Q: The target is a bacterial Knr4/Smi1-like domain-containing protein.

Target sequence: MKIKFEKYGLSPEKLEYMKRFNLKLDKRTTRNLINAHQTAEISTEMTCKLEEKINFNLPKDYFDFLLKQNGGIPSKSRIKSKVIDHFLSLKSDYKYNSIVDLLEEFASKGLPIATDPSGNYFLMKNDGKIYYFDHNSGEIDEKSGILAKNFTDLLENLK

Starting binder sequence: SNLTNKEKKKFVELSEKAAKKIKTPAEFDKAGNEVIAEAGSDPEKRLQALLIFLRMVRDEMRAMGKSDEYIDSIMKPQ

A model of the two together, with the target as the first chain:
């Protein structure tokens, strides 16, 4: 895989940027983002529990990604006209990085696997196809169509 | 409080525009301070605006064909 992944959240480097730009720390948000950066490995059992909750089996390529990487910031981020901000973790202290904490927002529309910088989502449907979800409309953006055939196709087409 | 999605889109656009003009660490600092100022006084919104700025500047410079070494020479705190 040519794509490198950095852990999402407040790394030591990002904390240095906060100091450089003289930002005051909001304790709760800062702690949650620091904890998100330190997200531990997940187990097959945790991933199977997700499958039960969404009532379909994850495609193997995405299942393996969650086990190996559990989300993160891709080194290449552009797909067609969209930008991926980061892939979500299965569970995270920062709720907007946490698949299990976001599931109810998407119900039967698809599995949230990533966000863009504007707060919209990339959803995977049960056939593995990946779509763009516009948070403001509450619907999959039909004009964007299918962004990728599956997770592997998504990663191979990031630029 | 959190940035709204409309506000996040604003900061994405501001950061992309700034990234095309940034050639030096001083210009990076100036642009970062301007983005944070646009977020107002709410510490959480200021943090979120900074994080968008950091992400979008790196992403846009990569899209322009800049190496990670070049980008780090502009963005790294040292």
């Amino acid at each position: 895989m040519k794509i490198k992944f950095e852990k999402y959240g407040l790394s030591p480097e990002k904390l240095e940027y906060m100091k450089r730009f003289n930002l005051k720390l909001d304790k709760r948000t800062t702690r949650n983002l620091i904890n998100a950066h330190q997200t531990a490995e997940i187990s097959t059992e945790m991933t199977c529990k997700l499958e039960e909750k969404i009532n379909f089996n994850l495609p193997k390529d995405y299942f393996d990604f969650l086990l190996k990487q559990n989300g993160g910031i891709p080194s290449k981020s552009r797909i067609k006209s969209k930008v991926i901000d980061h892939f979500l973790s299965l569970k995270s202290d920062y709720k907007y990085n946490s698949i299990v904490d976001l599931l109810e927002e998407f119900a039967s529309k698809g599995l949230p696997i990533a966000t863009d910088p504007s707060g919209n989502y990339f959803l995977m449907k049960n056939d593995g196809k990946i779509y763009y979800f516009d948070h403001n409309s509450g619907e999959i953006d039909e004009k964007s169509g299918i962004l990728a055939k599956n997770f592997t196709d998504l990663l191979e087409n990031l630029k | 409080s959190n940035l709204t999605n409309k506000e996040k889109k604003k900061f994405v656009e501001l950061s992309e525009k700034a990234a095309k003009k940034i050639k030096t660490p001083a210009e990076f600092d100036k642009a970062g301070n301007e983005v944070i100022a646009e977020a107002g006084s709410d510490p959480e919104k200021r943090l979120q605006a900074l994080l968008i700025f950091l992400r979008m500047v790196r992403d846009e410079m990569r899209a322009m064909g800049k190496s990670d070494e070049y980008i780090d020479s502009i963005m790294k705190p040292q």

A: All structures here, and all judgments of whether binding rises, falls or holds, are computed rather than measured.

Q: How does a candidate with R to Q at position 62 fare against the starting binder?

A: It is predicted to fare far better, and becomes the parent, the design that further substitutions build on. Both side chains, on helix 3, hydrogen bond to the backbone of target S75. Elsewhere, binder L47 gains contact with target L23, and binder R55 loses a hydrogen bond to target I84. These small shifts do not explain so large a gain.

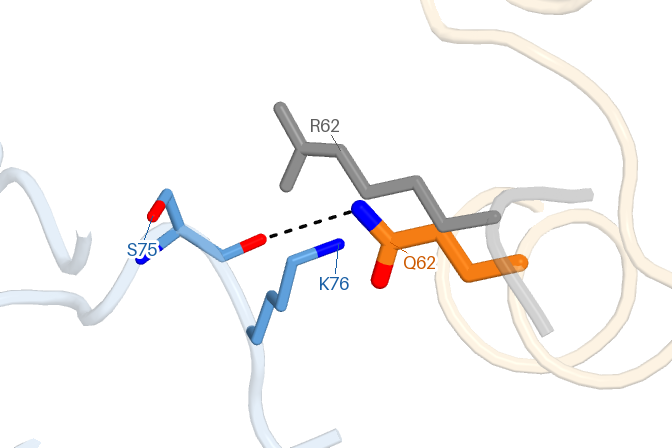
R to Q at position 62 beside target S75 and K76, with the old side chain gray, the new one orange and target residues blue. Dashes in these pictures mark polar contacts in a single prediction; a bond that most other predictions lack is treated as absent in the text.

Q: Is the binder worse than the parent after E to Q at position 44?

A: Yes, it is predicted to bind far worse. On helix 3, the glutamate lies near the like charge of target D26 but hydrogen bonds to target T29. Glutamine loses that bond and only grazes target L25, so the bond may be worth more than relief from the repulsion.

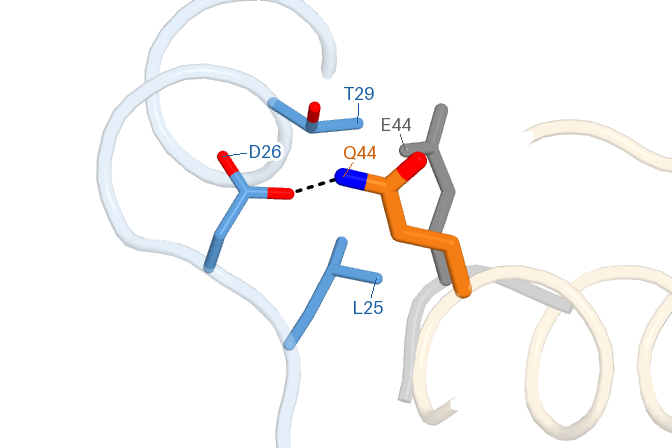
E to Q at position 44, with target L25, D26 and T29.

Q: Is I to M at position 36 worth making?

A: Probably not; binding is predicted to fall sharply. This helix 2 isoleucine rests against target F21 and L23. Methionine keeps only L23, which binder L50 stops touching. The branched, less flexible side chain seems to fit this hydrophobic patch better.

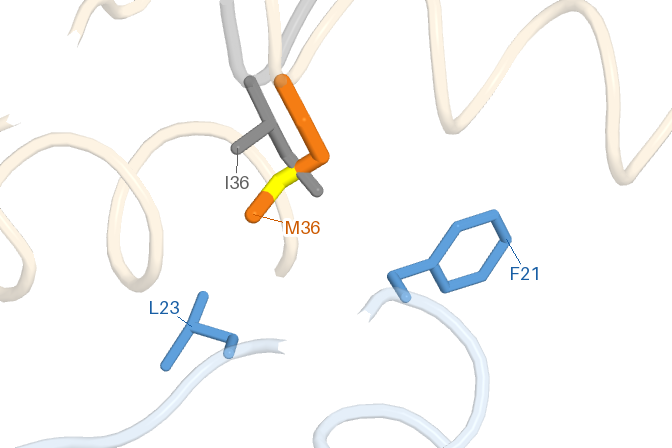
I to M at position 36, with target F21 and L23.

Q: How does I to T at position 52 compare with the parent?

A: It fares far worse in the predictions. The helix 3 isoleucine only brushes target P117, and threonine makes no lasting contact. Binder K8 gains target P117, but binder V12 loses it and binder N5 lets go of target H135. The isoleucine may help hold helix 1 in place.

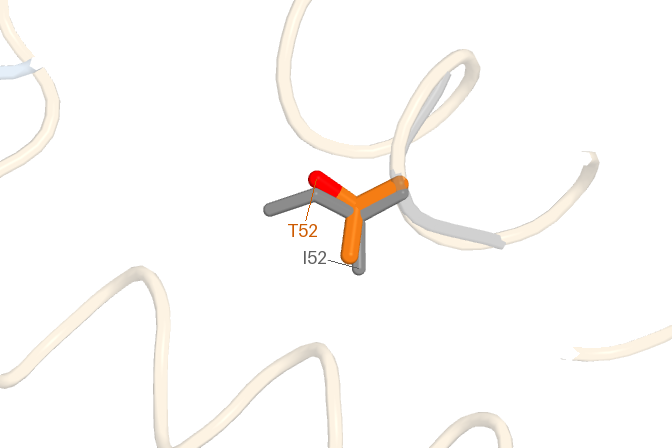
I to T at position 52, with the old binder overlaid on the new pose and no target residue near enough to draw.

Q: Is binding worse with T to N at position 24, N to R at position 33 and D to E at position 59 together?

A: Yes, it is predicted to be worse. Loop position 24 stays off the target, and position 33 on helix 2 still meets target F21. On helix 3, position 59 loses its salt bridge to target R78 and its contact with target V83. The binder shifts, and helix 1 loses contacts with target H135 and S118. No single substitution can be blamed.

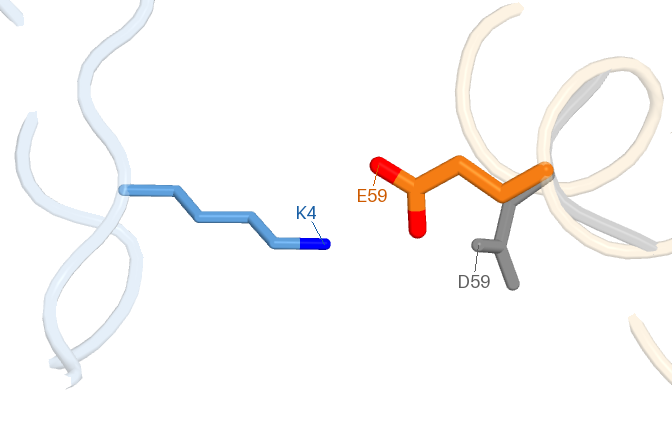
D to E at position 59, with target K4 and the old binder overlaid on the new pose.

Q: What about P to G at position 77? Is it worth it?

A: Probably not; weaker binding is expected. This loop proline lightly touches target Y17 and R20, while glycine holds neither, although binder R55 regains its bond to target I84. A floppier tail may be the cost in this parent.

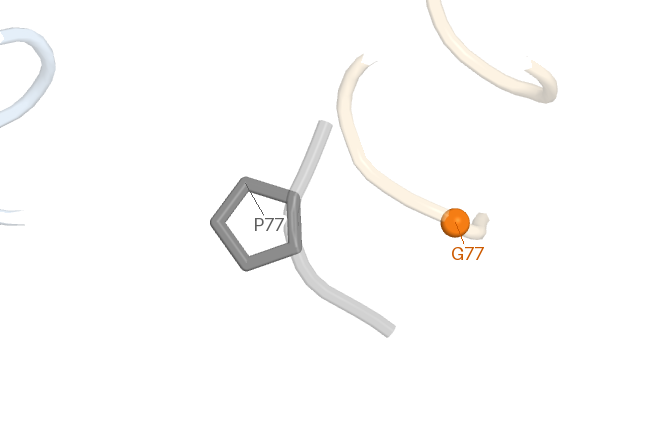
P to G at position 77, with the old binder overlaid on the new pose and no target residue near enough to draw.

Q: How does the candidate with K to R at position 76 fare?

A: It is predicted to fare worse. The helix 4 lysine skims target E13, Y17 and R20, whereas arginine hydrogen bonds to R20 through its own backbone. The contacts leave the decline unexplained.

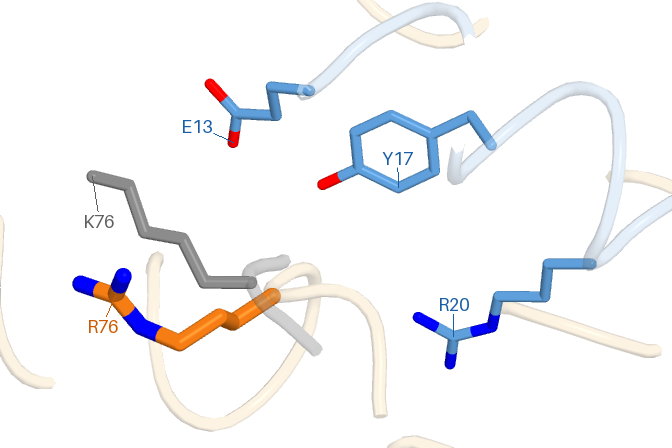
K to R at position 76, with target E13, Y17 and R20.

Q: Does D to S at position 59 make a worse binder?

A: No, it is predicted to bind better, and this candidate becomes the parent. Aspartate forms a salt bridge with target R78 and touches target V83. Serine instead hydrogen bonds to target S77 and R78, while binder M56 settles against V83. A smaller, uncharged residue may let helix 3 sit more comfortably against this target loop.

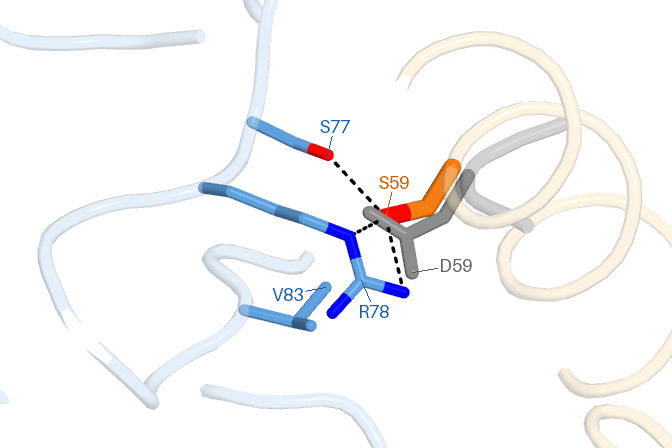
D to S at position 59, with target S77, R78 and V83.

Q: Would N to Y at position 5 be worthwhile?

A: Not for binding; no change is expected, so the parent stays. The helix 1 asparagine touches and hydrogen bonds to target H135. Tyrosine spreads across target S118, N120, H135 and N136 and bonds to N120 instead, apparently an even trade.

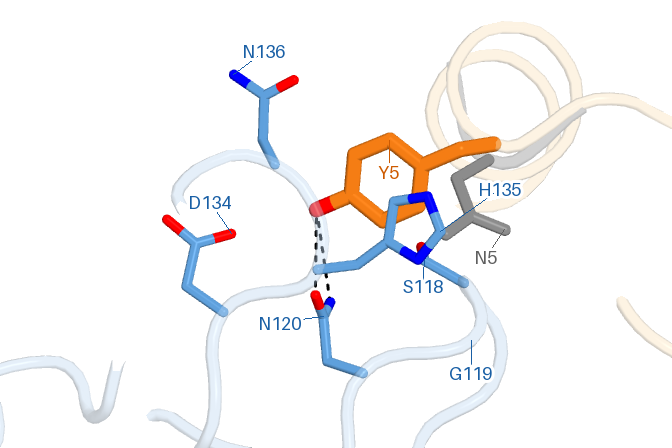
N to Y at position 5, with target S118, N120, H135 and N136.

Q: How does E to L at position 60 fare against the parent?

A: About equally, by prediction. Leucine on helix 3 gives up the salt bridge to target R78 and barely reaches it. Binder E16 pairs with that arginine instead, which may compensate.

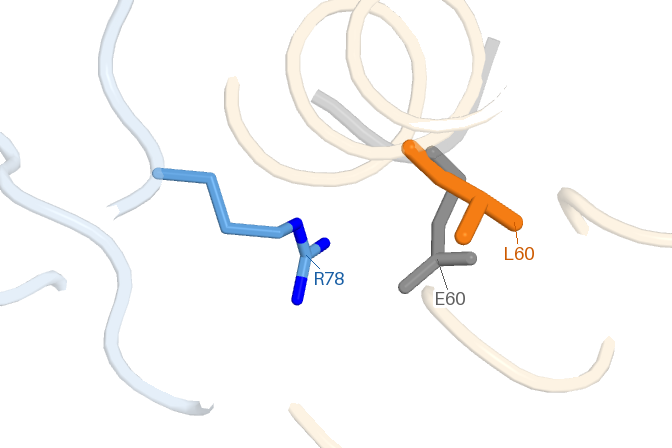
E to L at position 60, with target R78.

Q: Is the binder worse after V to I at position 12?

A: Yes, its modelled binding is far worse. The helix 1 valine sits against target P117. Isoleucine loses that contact, and binder M56 comes away from target V83 and P117. There seems to be no room for even one extra carbon.

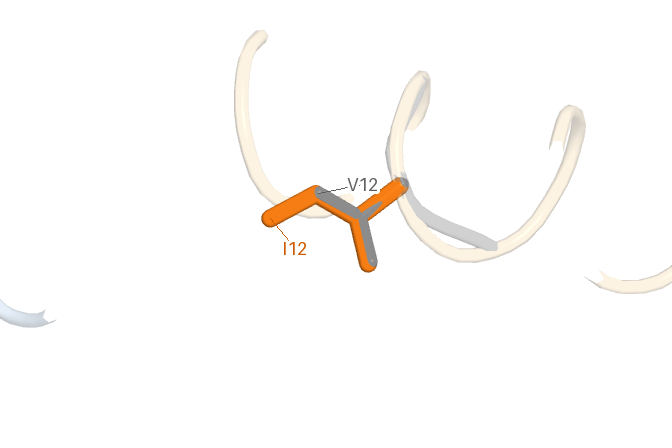
V to I at position 12, with the old binder overlaid on the new pose and no target residue near enough to draw.

Q: Is it worth combining K to H at position 9, L to W at position 47 and E to S at position 60?

A: Not for binding, which is expected to stay about level. Position 9 on helix 1 still grazes target S118. On helix 3, tryptophan keeps target M18 and L25, loses L23 and adds L10 and K14. Serine drops the salt bridge to target R78, and binder E16 again supplies one. Individual effects could be cancelling.

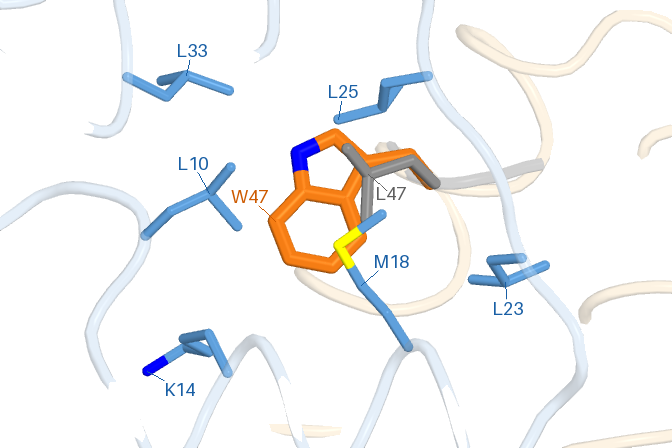
L to W at position 47, with target L10, K14, M18, L23, L25 and L33.

Q: How does S to A at position 59 compare?

A: It is predicted to fare about equally, and serine stays. Alanine gives up the hydrogen bonds to target S77 and R78 and leans on target V83. This suggests that serine's advantage over aspartate comes from small size or lack of charge more than from those bonds.

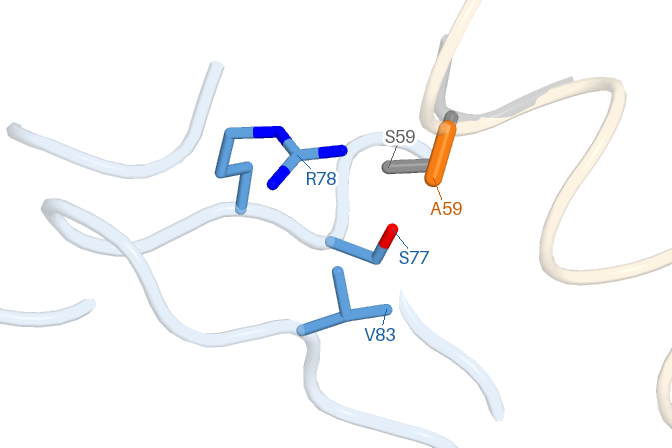
S to A at position 59, with target S77, R78 and V83.

Q: Is binding worse with F to L at position 11, R to K at position 55 and P to G at position 77?

A: No, it is predicted to be better, and all three enter the parent. Position 11 on helix 1 stays off the target, and position 77 still skims target R20. On helix 3, lysine lacks arginine's salt bridge to target D85 but still touches target V83 and D85, keeps the bond to the D85 backbone, and adds hydrogen bonds to target S77 and the I84 backbone. Binder E16 also gains target R78, and binder L50 gains target M18.

Lysine's compact charged tip may suit this cluster of oxygen atoms, but the credit cannot be assigned to one substitution. The glycine, unfavorable alone in an earlier parent, may just be carried along.

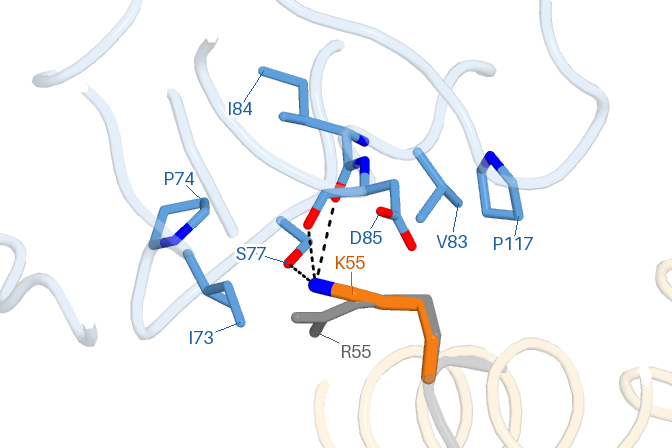
R to K at position 55, with target S77, V83, I84 and D85.

Q: Are R to P at position 46, L to Y at position 51 and K to E at position 55 worth making together?

A: Probably not; a large drop in binding is predicted. All lie on helix 3. Proline barely reaches target L23, where arginine rested; tyrosine keeps target K14 and adds L10; glutamate loses all of lysine's contacts. The binder shifts, and helix 1 loses its hold on target P117, S118 and H135. Proline may distort the helix, and target D85 may repel glutamate, but the effects cannot be separated.

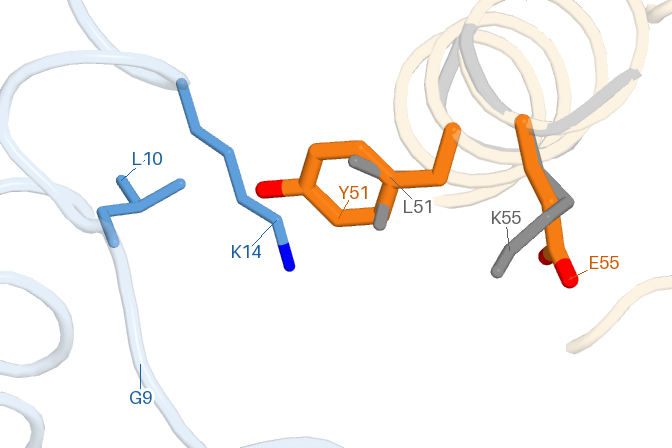
K to E at position 55 and L to Y at position 51, with target G9, L10 and K14 and the old binder overlaid on the new pose.

Q: How does K to E at position 9 fare?

A: About equally in the predictions, so it is not kept. Lysine brushes target S118, while glutamate hydrogen bonds to target N136. A polar bond at the rim may gain little over bonding to water.

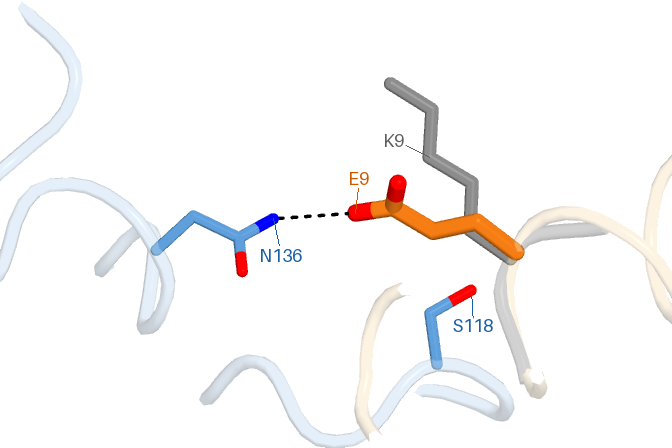
K to E at position 9, with target S118 and N136.

Q: Is the binder worse after R to L at position 46?

A: No, computed binding is about the same, and arginine stays. Either residue lies against target L23, though binder I36 loses that contact in this candidate. Leucine presumably stands in for arginine's hydrocarbon stem.

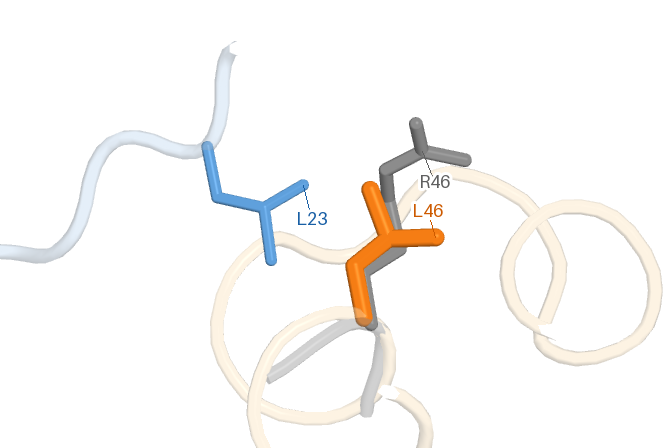
R to L at position 46, with target L23.

Q: Is N to Y at position 5 worth it in the current parent?

A: Not for binding; again no change is expected. Here asparagine touches target H135 without a hydrogen bond. Tyrosine adds target S118, N120 and N136, bonding to N120, so a wider footprint need not improve a design.

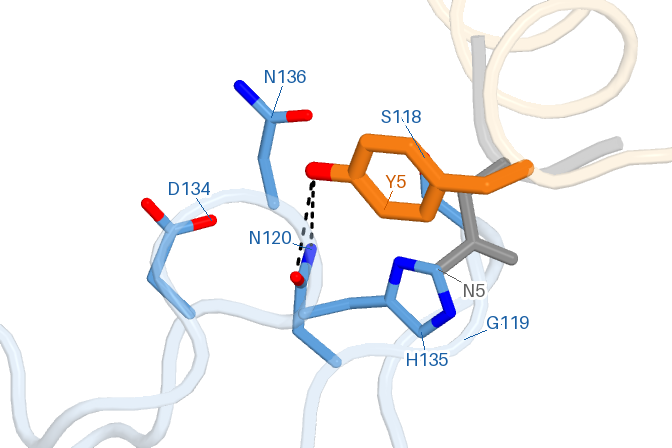
N to Y at position 5, with target S118, N120, H135 and N136.

Q: How does D to E at position 29 compare with the parent?

A: It is predicted to fare about equally and is not kept. Both acids form a salt bridge from helix 2 to target R20, although with glutamate binder F28 loses contact with that arginine. Charge seems to matter more than length here.

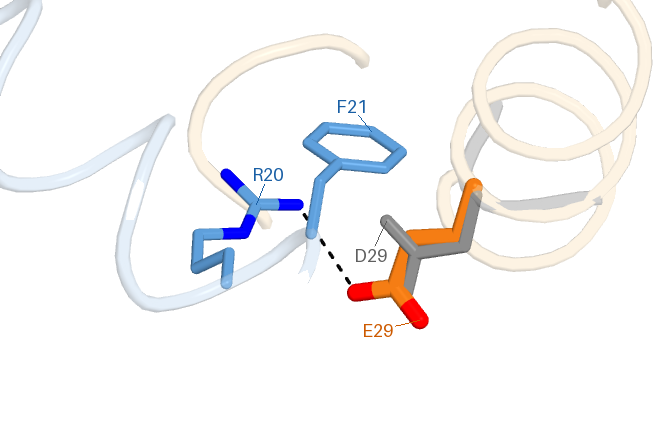
D to E at position 29, with target R20 and F21.

Q: Which design is best overall?

A: The one carrying F to L at position 11, R to K at position 55, D to S at position 59, R to Q at position 62 and P to G at position 77. It is predicted to bind far better than the start, with a confidently modelled interface.

Its sequence: SNLTNKEKKKLVELSEKAAKKIKTPAEFDKAGNEVIAEAGSDPEKRLQALLIFLKMVRSEMQAMGKSDEYIDSIMKGQ

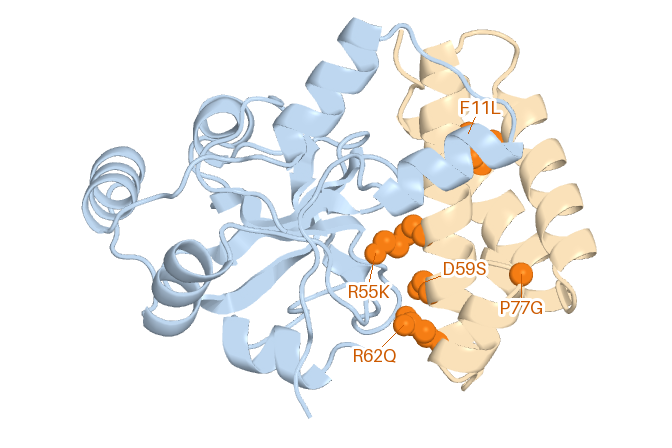
The final complex, with the target pale blue, the binder pale orange and side chains that differ from the start as orange spheres.

Q: What does this target want from a binder?

A: The predictions favor a hydrophobic face, binder F28, I36, L47, L50, L51 and L54, against target K14, Y17, M18, F21, L23 and L25, with an acid at binder position 29 for target R20. Binder V12 and M56 cover target P117, perhaps supported by binder I52.

Along the target stretch from S75 to D85, they favor glutamine at binder position 62, a small neutral residue at 59 and, as part of a combined change, lysine at 55. Target R78 can take its acidic partner from binder position 16 or 60. Binder positions 5 and 9 tolerate the substitutions tried, as does 46 with leucine.

They argue against even mild-looking changes to the binder such as isoleucine at 12, methionine at 36, glutamine at 44, threonine at 52 or arginine at 76. They also disfavor glycine at 77 on its own, and the combination that puts proline in helix 3 and an acid at 55.